# Shaping a nanobody against a bacterial DUF86 protein

The target is a bacterial DUF86 domain-containing protein: MIIPLNKEVILSRIREIEKGKEKLLRFKDYSLEEFKSGENFAIAEHYLRRALEAVFDIGNHILSRIPGIRVSTYKDIALKLGEYGIIPGKFAKEVLVKMAGYRNRLVHFYAEVSIEELYYIIQNNLNDFDEYLKYIKDLLENPEKFGLTLE

The starting nanobody, numbered sequentially along its chain, is: QVQLQESGGGLVQAGGSLRLSCAVSGSLWGLISTGWYRQAPGKQREFVASIDIDGGTNYRDSVKGRFTISRDNAKNTVYLQMNSLKPEDTAVYYCNAHLTVDFDTGDEYDYWGQGTQVTVSS

Predicted structure:
């Protein structure tokens, strides 16, 4: 028996991703020199980390409603979402796995995420959040397509 | 997917200049470096130049002082300015992106463009 998804939990995490992306987009018009000044790096790192965590919180919630699935890492969540058809397998392997690894780098004490690297992510990779959210919103609109139900 | 699209190749007289461009798009989480390789007919593909995410550059010895690699981070475009071109520079030039694709294992992967022909006549 499949336990229903909690729509409000998923919507709450979607809002966190959208908020994080909105805050990060404000830096997109910055030069690298402007981005290096003040507290911009710390602010951007904060919102990127929270958006990434929300991505995997959604994934964990979905997988927790499928009997017999156990996950222990964000990488496991990414791979299982692809394996069970919740998101396309190619997106899971080529994008979401990388996002899991990047979040782990952000929380390492000695992680080497430079200001330039974070700036690069802001300039080029924020659309990956949009693609993820597209799949999650389709699941919420059509849960039966994925063998799931909503509360 | 990572996609790489080169432009700027062509025919040029020895001593001339060309500027190659490579537009890099797609999911670039874990990018280590971007760069240029070349392959002349009947030869192995060889390294030309690279620029890492922090801006460090590397060059093949035979092009140092003649070629300059640069990157526009906002456009995610890599350039190769090629000056004082010689007939031996004739080759197909390939754009490359080198990424960490699995941070747990350290696995890396190279993505390649389709190539652009550079022909230097004497």
């Amino acid at each position: 028996m499949i336990i229903p998804l909690n729509k409000e939990v998923i919507l709450s995490r979607i809002r966190e991703i959208e908020k994080g992306k909105e805050k990060l987009l404000r830096f997109k018009d910055y030069s690298l020199e402007e981005f290096k000044s003040g507290e911009n790096f710390a602010i951007a790192e904060h919102y990127l980390r929270r958006a990434l965590e929300a991505v995997f919180d959604i994934g964990n919630h979905i997988l927790s409603r499928i009997p017999g699935i156990r996950v222990s890492t964000y990488k496991d969540i990414a791979l299982k979402l692809g394996e069970y058809g919740i998101i396309p397998g190619k997106f899971a392997k080529e994008v979401l796995v990388k996002m899991a690894g990047y979040r782990n780098r952000l929380v390492h004490f000695y992680a080497e995420v430079s200001i330039e690297e974070l700036y690069y992510i802001i300039q080029n990779n924020l659309n990956d959040f949009d693609e993820y959210l597209k799949y999650i919103k389709d699941l919420l609109e059509n849960p039966e397509k994925f063998g799931l139900t909503l509360e | 997917q990572v996609q790489l699209q080169e432009s700027g190749g062509g025919l040029v007289q020895a001593g001339g200049s060309l500027r190659l461009s490579c537009a890099v798009s797609g999911s670039l989480w874990g990018l280590i470096s971007t760069g240029w390789y070349r392959q002349a007919p009947g030869k192995q593909r060889e390294f030309v130049a690279s620029i890492d995410i922090d801006g460090g550059t590397n060059y093949r010895d035979s092009v140092k002082g003649r070629f300059t690699i640069s990157r526009d981070n906002a456009k995610n475009t890599v350039y190769l300015q090629m000056n004082s071109l010689k007939p031996e520079d004739t080759a197909v030039y390939y754009c490359n992106a080198h990424l960490t694709v699995d941070f747990d294992t350290g696995d890396e992967y190279d993505y390649w463009g389709q190539g652009t022909q550079v022909t230097v006549s004497s």

Every structure and binding effect here is computed rather than measured, and could be mistaken.

## CDR2 and the target around S114

Our first design combines I53K and D54S. The binder's I53 rests against target E117 and Y120, while its D54 hydrogen-bonds to target S114, near the like-charged E116. Which way does predicted affinity move?

Downward. The variant cannot be placed reliably on the target, so we have no new contacts to inspect. Lysine might suit this acidic patch, but perhaps cannot replace isoleucine's nonpolar contact. The starting design remains the incumbent, our best so far.

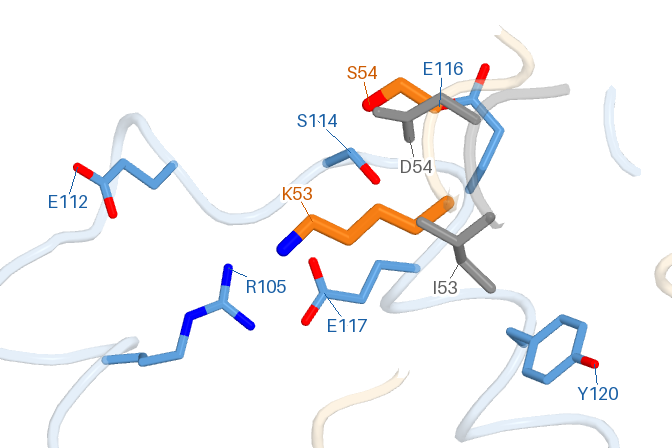
I53K and D54S near target S114, E116, E117 and Y120, with old side chains gray, new ones orange and target residues blue. Only one of the repeated predictions is pictured each time, with dashes for its possible hydrogen bonds; the text follows the consensus of the predictions, so the two can differ.

## CDR1 and the target's helices

Next come S27H and W29Y. Binder S27 touches target V95, and binder W29 nestles among target L48, L52, K98, M99, Y102, I121, N125 and F129. Both hydrogen-bond to target D128. Would you expect an improvement on the incumbent?

No, the prediction is a step backward, with no trustworthy bound arrangement. Tyrosine may fill that largely hydrophobic pocket less completely, or histidine may crowd its edge.

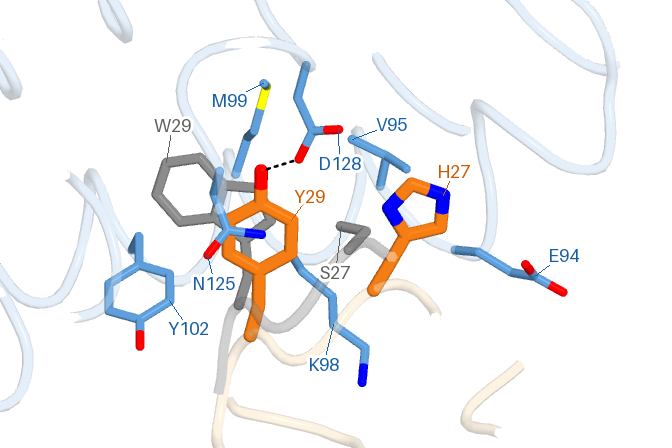
S27H and W29Y beside target V95, K98, M99, Y102 and D128.

Now pair W29E, in that same pocket, with V101Q in CDR3, where valine leans on target K98. Does this help, hurt or do nothing?

It hurts predicted binding and leaves the pose uncertain. Burying a carboxylate among nonpolar residues is probably costly, although the glutamine could contribute too.

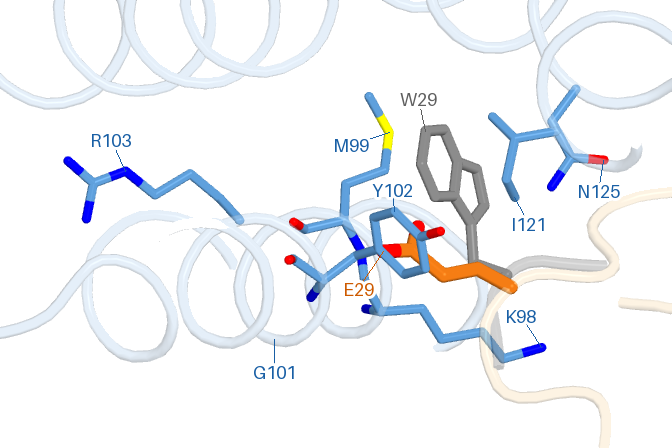
W29E, laid onto the earlier design's pose, near target M99, Y102 and I121.

Take the same pocket tryptophan and the same valine beside target K98, and try W29K with V101Y. Good idea or bad for binding?

Bad; binding is expected to drop, and no dependable complex emerges. Designs with either charge at binder position 29 fall behind, suggesting that the pocket prefers a large, neutral ring.

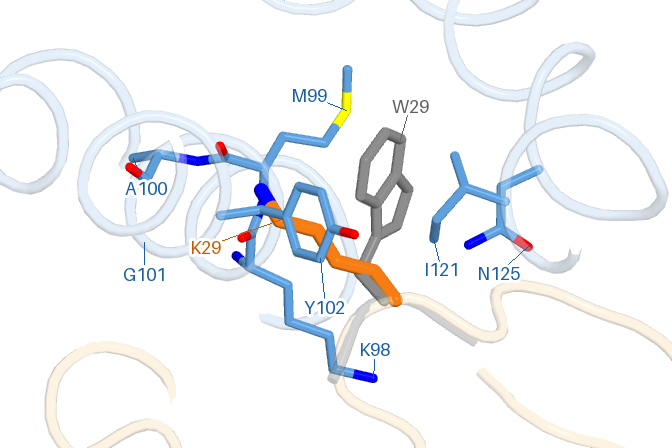
W29K, overlaid on the earlier design's pose, among target K98, M99, Y102 and I121.

Within CDR1, S27R replaces the serine that meets target V95 and D128, and L31I replaces a leucine lying against target Y120. Is the binder stickier?

No, it is predicted to be less sticky, and its placement is unclear. Arginine could in principle pair with the aspartate, but may be too long here. Isoleucine's branching could also disturb the fit.

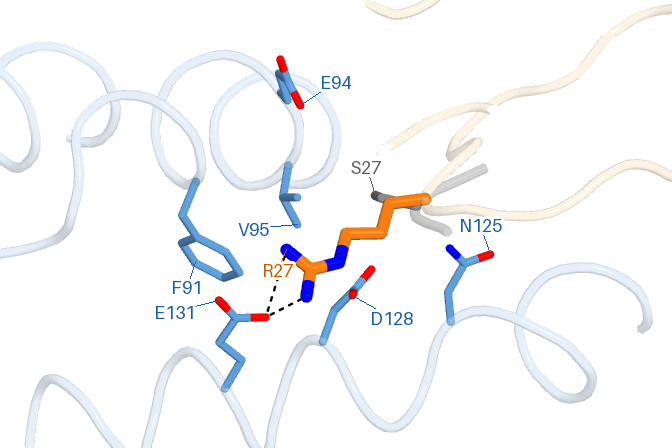
S27R near target E94, V95, D128 and E131.

## CDR2 and CDR3 at the flanks

Consider D54N with F103Y. Binder D54 bonds to target S114 near E116, and binder F103, in CDR3, lies against target G101, Y102 and R105. In which direction does affinity shift?

Upward, by prediction, and both changes are carried forward. Asparagine keeps the hydrogen bond without the negative charge, plausibly easing repulsion, while tyrosine keeps the ring's contacts. Elsewhere, binder Q1 gains a backbone hydrogen bond with target E94, and binder V101 slips off target K98. We cannot credit either change alone.

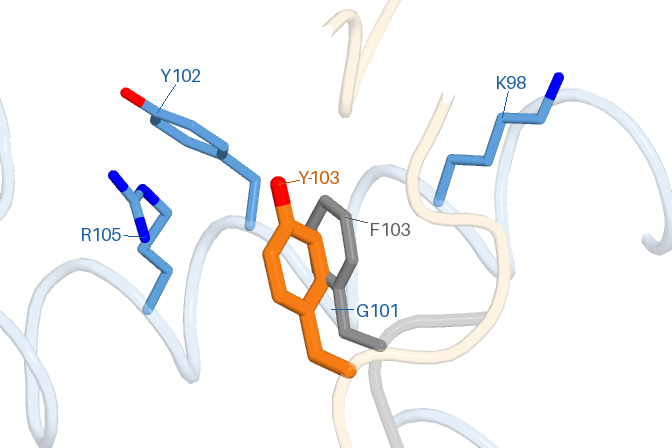
F103Y beside target K98, G101, Y102 and R105.

## The loops near target V95, Y120 and K75

On this new incumbent, S27Y removes the serine bonded to target D128, and L28A trims a CDR1 leucine touching target Y120. Is this an improvement?

No, it is a predicted setback, without a reliable pose. A bulky ring may not fit where serine does, and alanine offers less nonpolar surface.

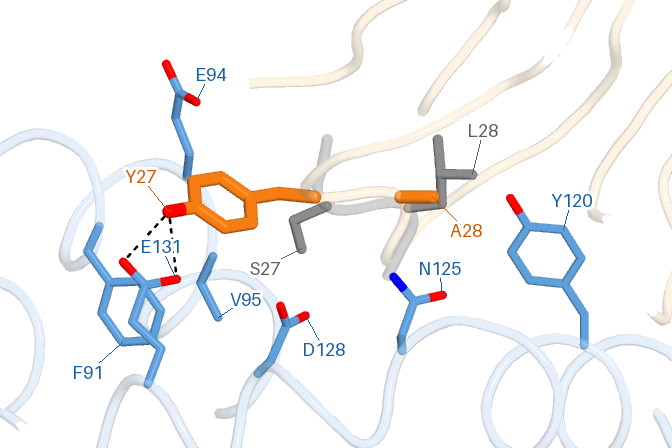
S27Y and L28A near target V95, Y120, N125 and D128.

Here is a gentler pair, S27T and D104E. The serine contacts target V95 and D128, while the binder's D104, in CDR3, only grazes target K75 and N104. How would you rate it: helpful, harmful or neutral?

Harmful to modelled binding, with the contacts unresolved. Threonine retains a hydroxyl, so perhaps even an added methyl is unwelcome, though the longer glutamate could be responsible instead.

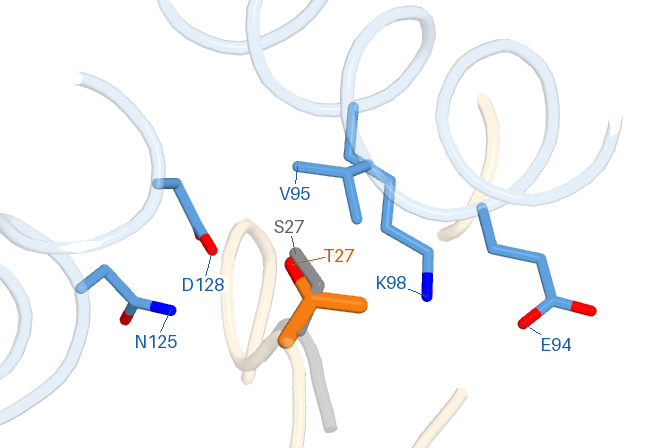
S27T beside target V95, K98 and D128.

L28F and I53V alter binder residues that both touch target Y120, with the isoleucine also meeting target E117. Is enlarging one and shrinking the other a good idea?

Apparently not: predicted binding drops, and no convincing pose appears. Both side chains stay hydrophobic, which suggests that shape matters as well.

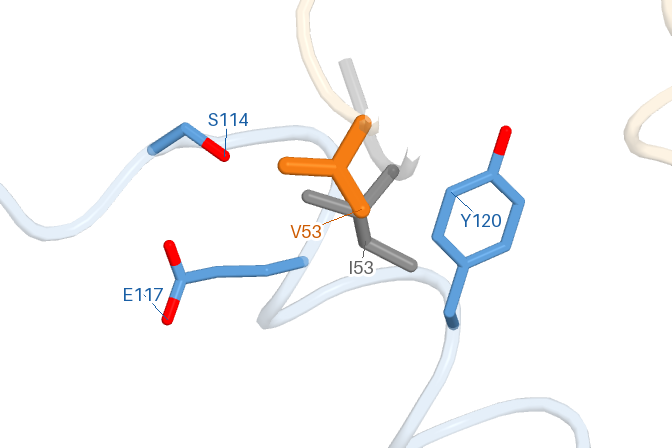
I53V near target S114, E117 and Y120.

In the incumbent's CDR3, V101 merely brushes target V97, and D104 skims target K75 and N104. Do V101W and D104Y make the binder stickier?

No, less sticky in the calculation, with no settled placement. Large aromatics can add contact area, but these may crowd the surface or reshape the loop.

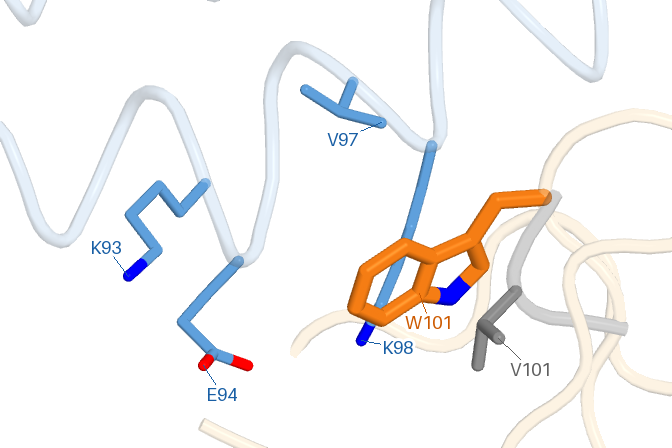
V101W near target K93, E94, V97 and K98.

## CDR1 and CDR3 near target K98, R105 and N125

Now try L28M with L99E. Binder L28 lies against target Y120, and binder L99, in CDR3, hardly reaches target K98. Where does affinity go?

Sharply upward in the prediction, making this the incumbent. Binder E99 lies along target K98 and forms a salt bridge with it. Binder M28 loses the contact with target Y120 and has a backbone hydrogen bond to target N125. The charge pair is an attractive explanation, although neither change is tested alone.

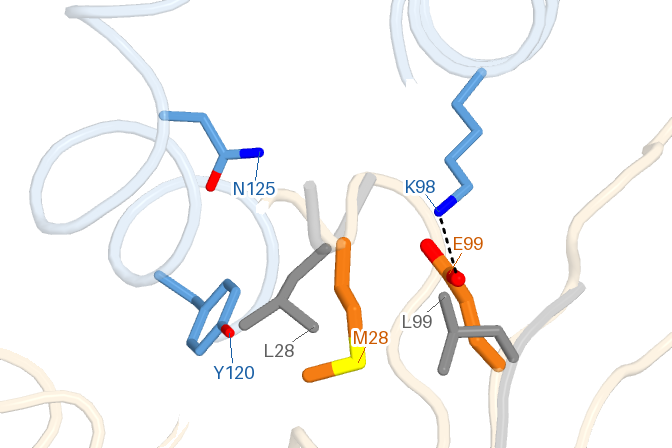
L28M and L99E with target K98, Y120 and N125.

M28L restores leucine where the backbone bonds to target N125, and Y103L replaces the ring now resting on target G101 and R105. Would this beat the incumbent?

No, it is predicted to be a long step backward. Binder L28 regains target Y120 and keeps the backbone bond, so that bond does not require methionine. Binder L103 scarcely reaches target R105. Binder I53 gains contact with target E116, but framework Q1 loses its backbone bond to target E94, and framework N73 loses its hold on target Y119 and N124. Losing the flat ring may explain part of the fall.

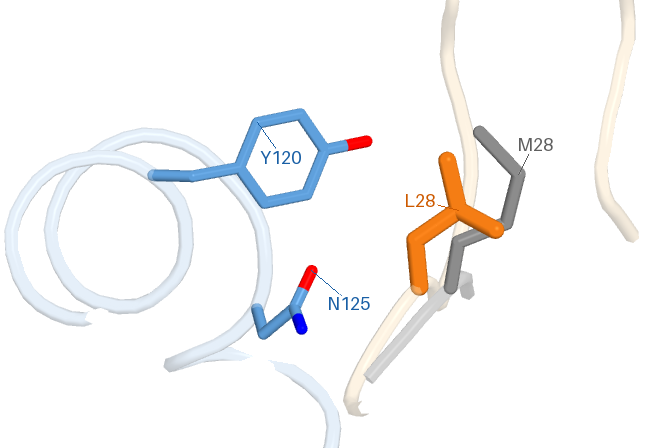
M28L beside target Y120 and N125.

## CDR2 beside target S114 and E116

S33T changes a CDR1 residue with no lasting target contact, and N54F replaces the asparagine bonded to target S114. Does the pair help, hurt or leave things alone?

It hurts predicted binding badly. Phenylalanine touches target S114, but its side chain cannot supply the hydrogen bond. Binder D102 also loses its salt bridge to target K75, though binder Y109 gains contact with target K98. The lost polar interactions probably outweigh the added surface.

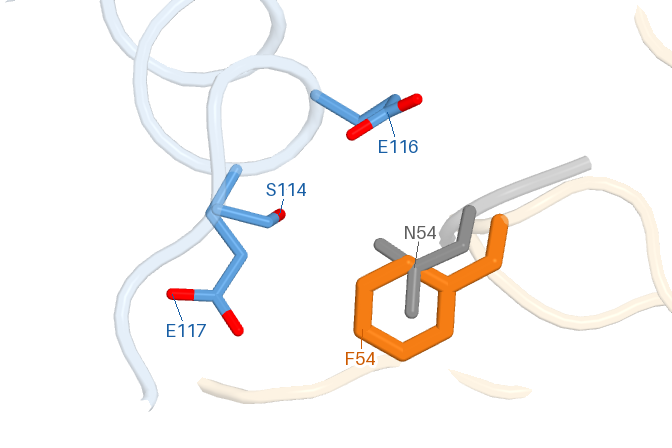
N54F near target S114, E116 and E117.

Suppose we make N54D, again at the partner of target S114, and Y103G, removing the ring against target G101 and R105. Good idea or bad?

Bad, as computed binding falls. Aspartate keeps the hydrogen bond but returns a negative charge beside target E116, and glycine makes only glancing contact with the ring's former partners. Repulsion and lost surface may both contribute.

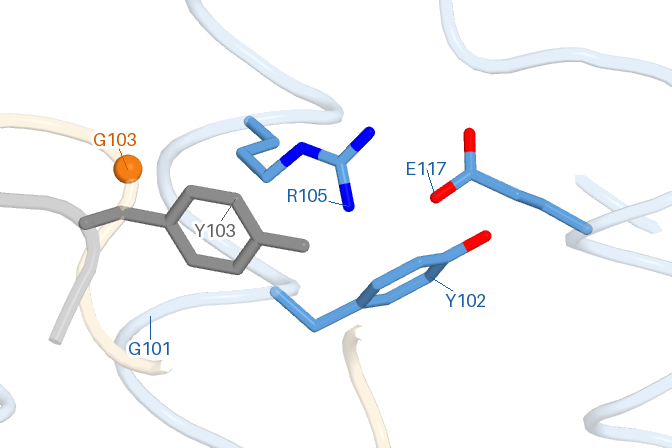
Y103G near target G101, Y102 and R105.

## The CDR1 pocket and positions outside the contact surface

Next are S27H and W29S. The incumbent's S27 touches target V95 and has a backbone bond to target K98, its W29 fills the hydrophobic pocket, and both bond to target D128. Stickier?

No, far less sticky by prediction, and without a credible pose. Serine would probably leave much of the pocket empty, though histidine may share the blame.

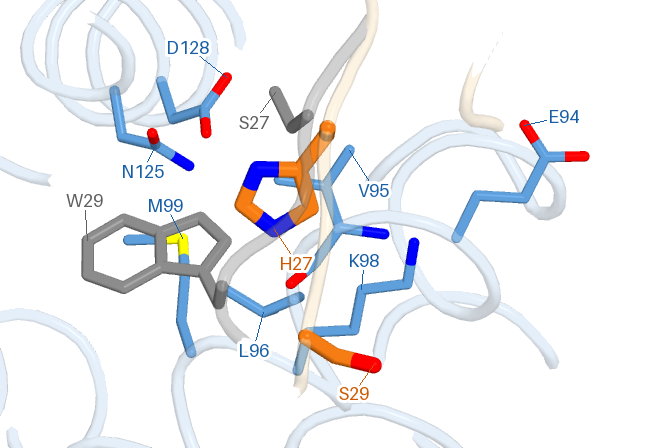
S27H and W29S, laid onto the earlier design's pose, near target V95, K98, M99 and D128.

N58E in CDR2 and T100R in CDR3 replace residues that make no persistent contact with the target. Which way does affinity shift?

Upward, the prediction says, and both changes are kept. Neither new residue holds a steady contact either, so the contacts do not explain this gain.

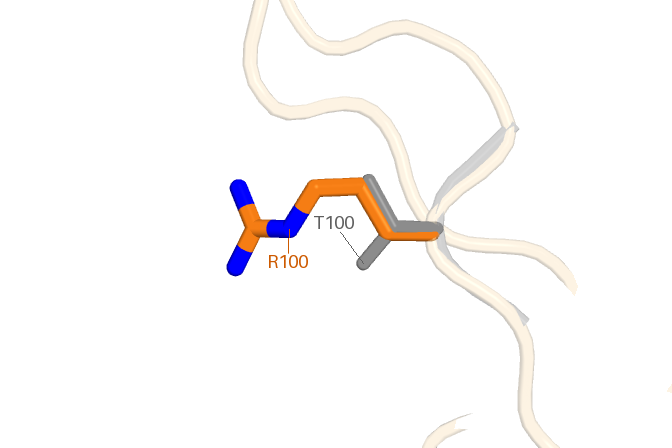
T100R, with no target residue close enough to be drawn.

## The whole interface

The best design carries L28M, D54N, N58E, L99E, T100R and F103Y. It has a confidently modelled interface and is predicted to bind far better than the start.

Its sequence is: QVQLQESGGGLVQAGGSLRLSCAVSGSMWGLISTGWYRQAPGKQREFVASIDINGGTEYRDSVKGRFTISRDNAKNTVYLQMNSLKPEDTAVYYCNAHERVDYDTGDEYDYWGQGTQVTVSS

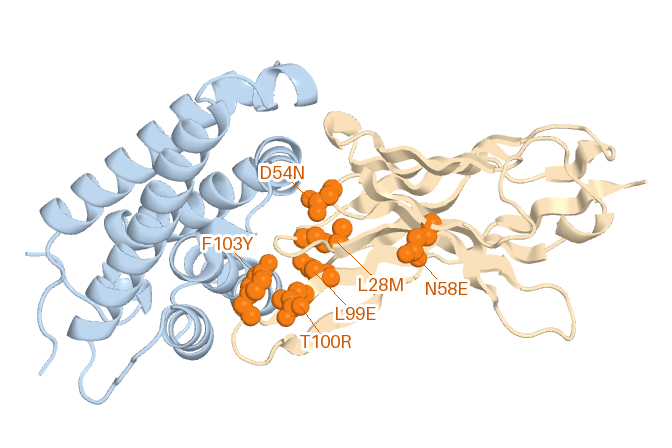
The final complex, with the target pale blue, the binder pale orange and side chains that differ from the start as orange spheres.

So what does this target want? In CDR1, the predictions favor tryptophan at 29 in the hydrophobic pocket and a small serine at 27, both bonded to target D128, with methionine between them. They retain nonpolar L31 and I53 against target Y120, supported by the binder's framework N73 and N76 around target N124.

At the flanks, they favor a neutral hydrogen-bonding side chain at binder position 54, an aromatic ring at 103 against target G101 and R105, and acidic residues at binder positions 99 and 102 facing target K98 and K75. Binder E58 and R100 are favored together for no evident reason.

The predictions disfavor designs that shrink or charge binder position 29, enlarge 27, put an acid or a bulky ring at 54, or strip the ring from 103. Because every change arrives with a partner, each preference remains an inference.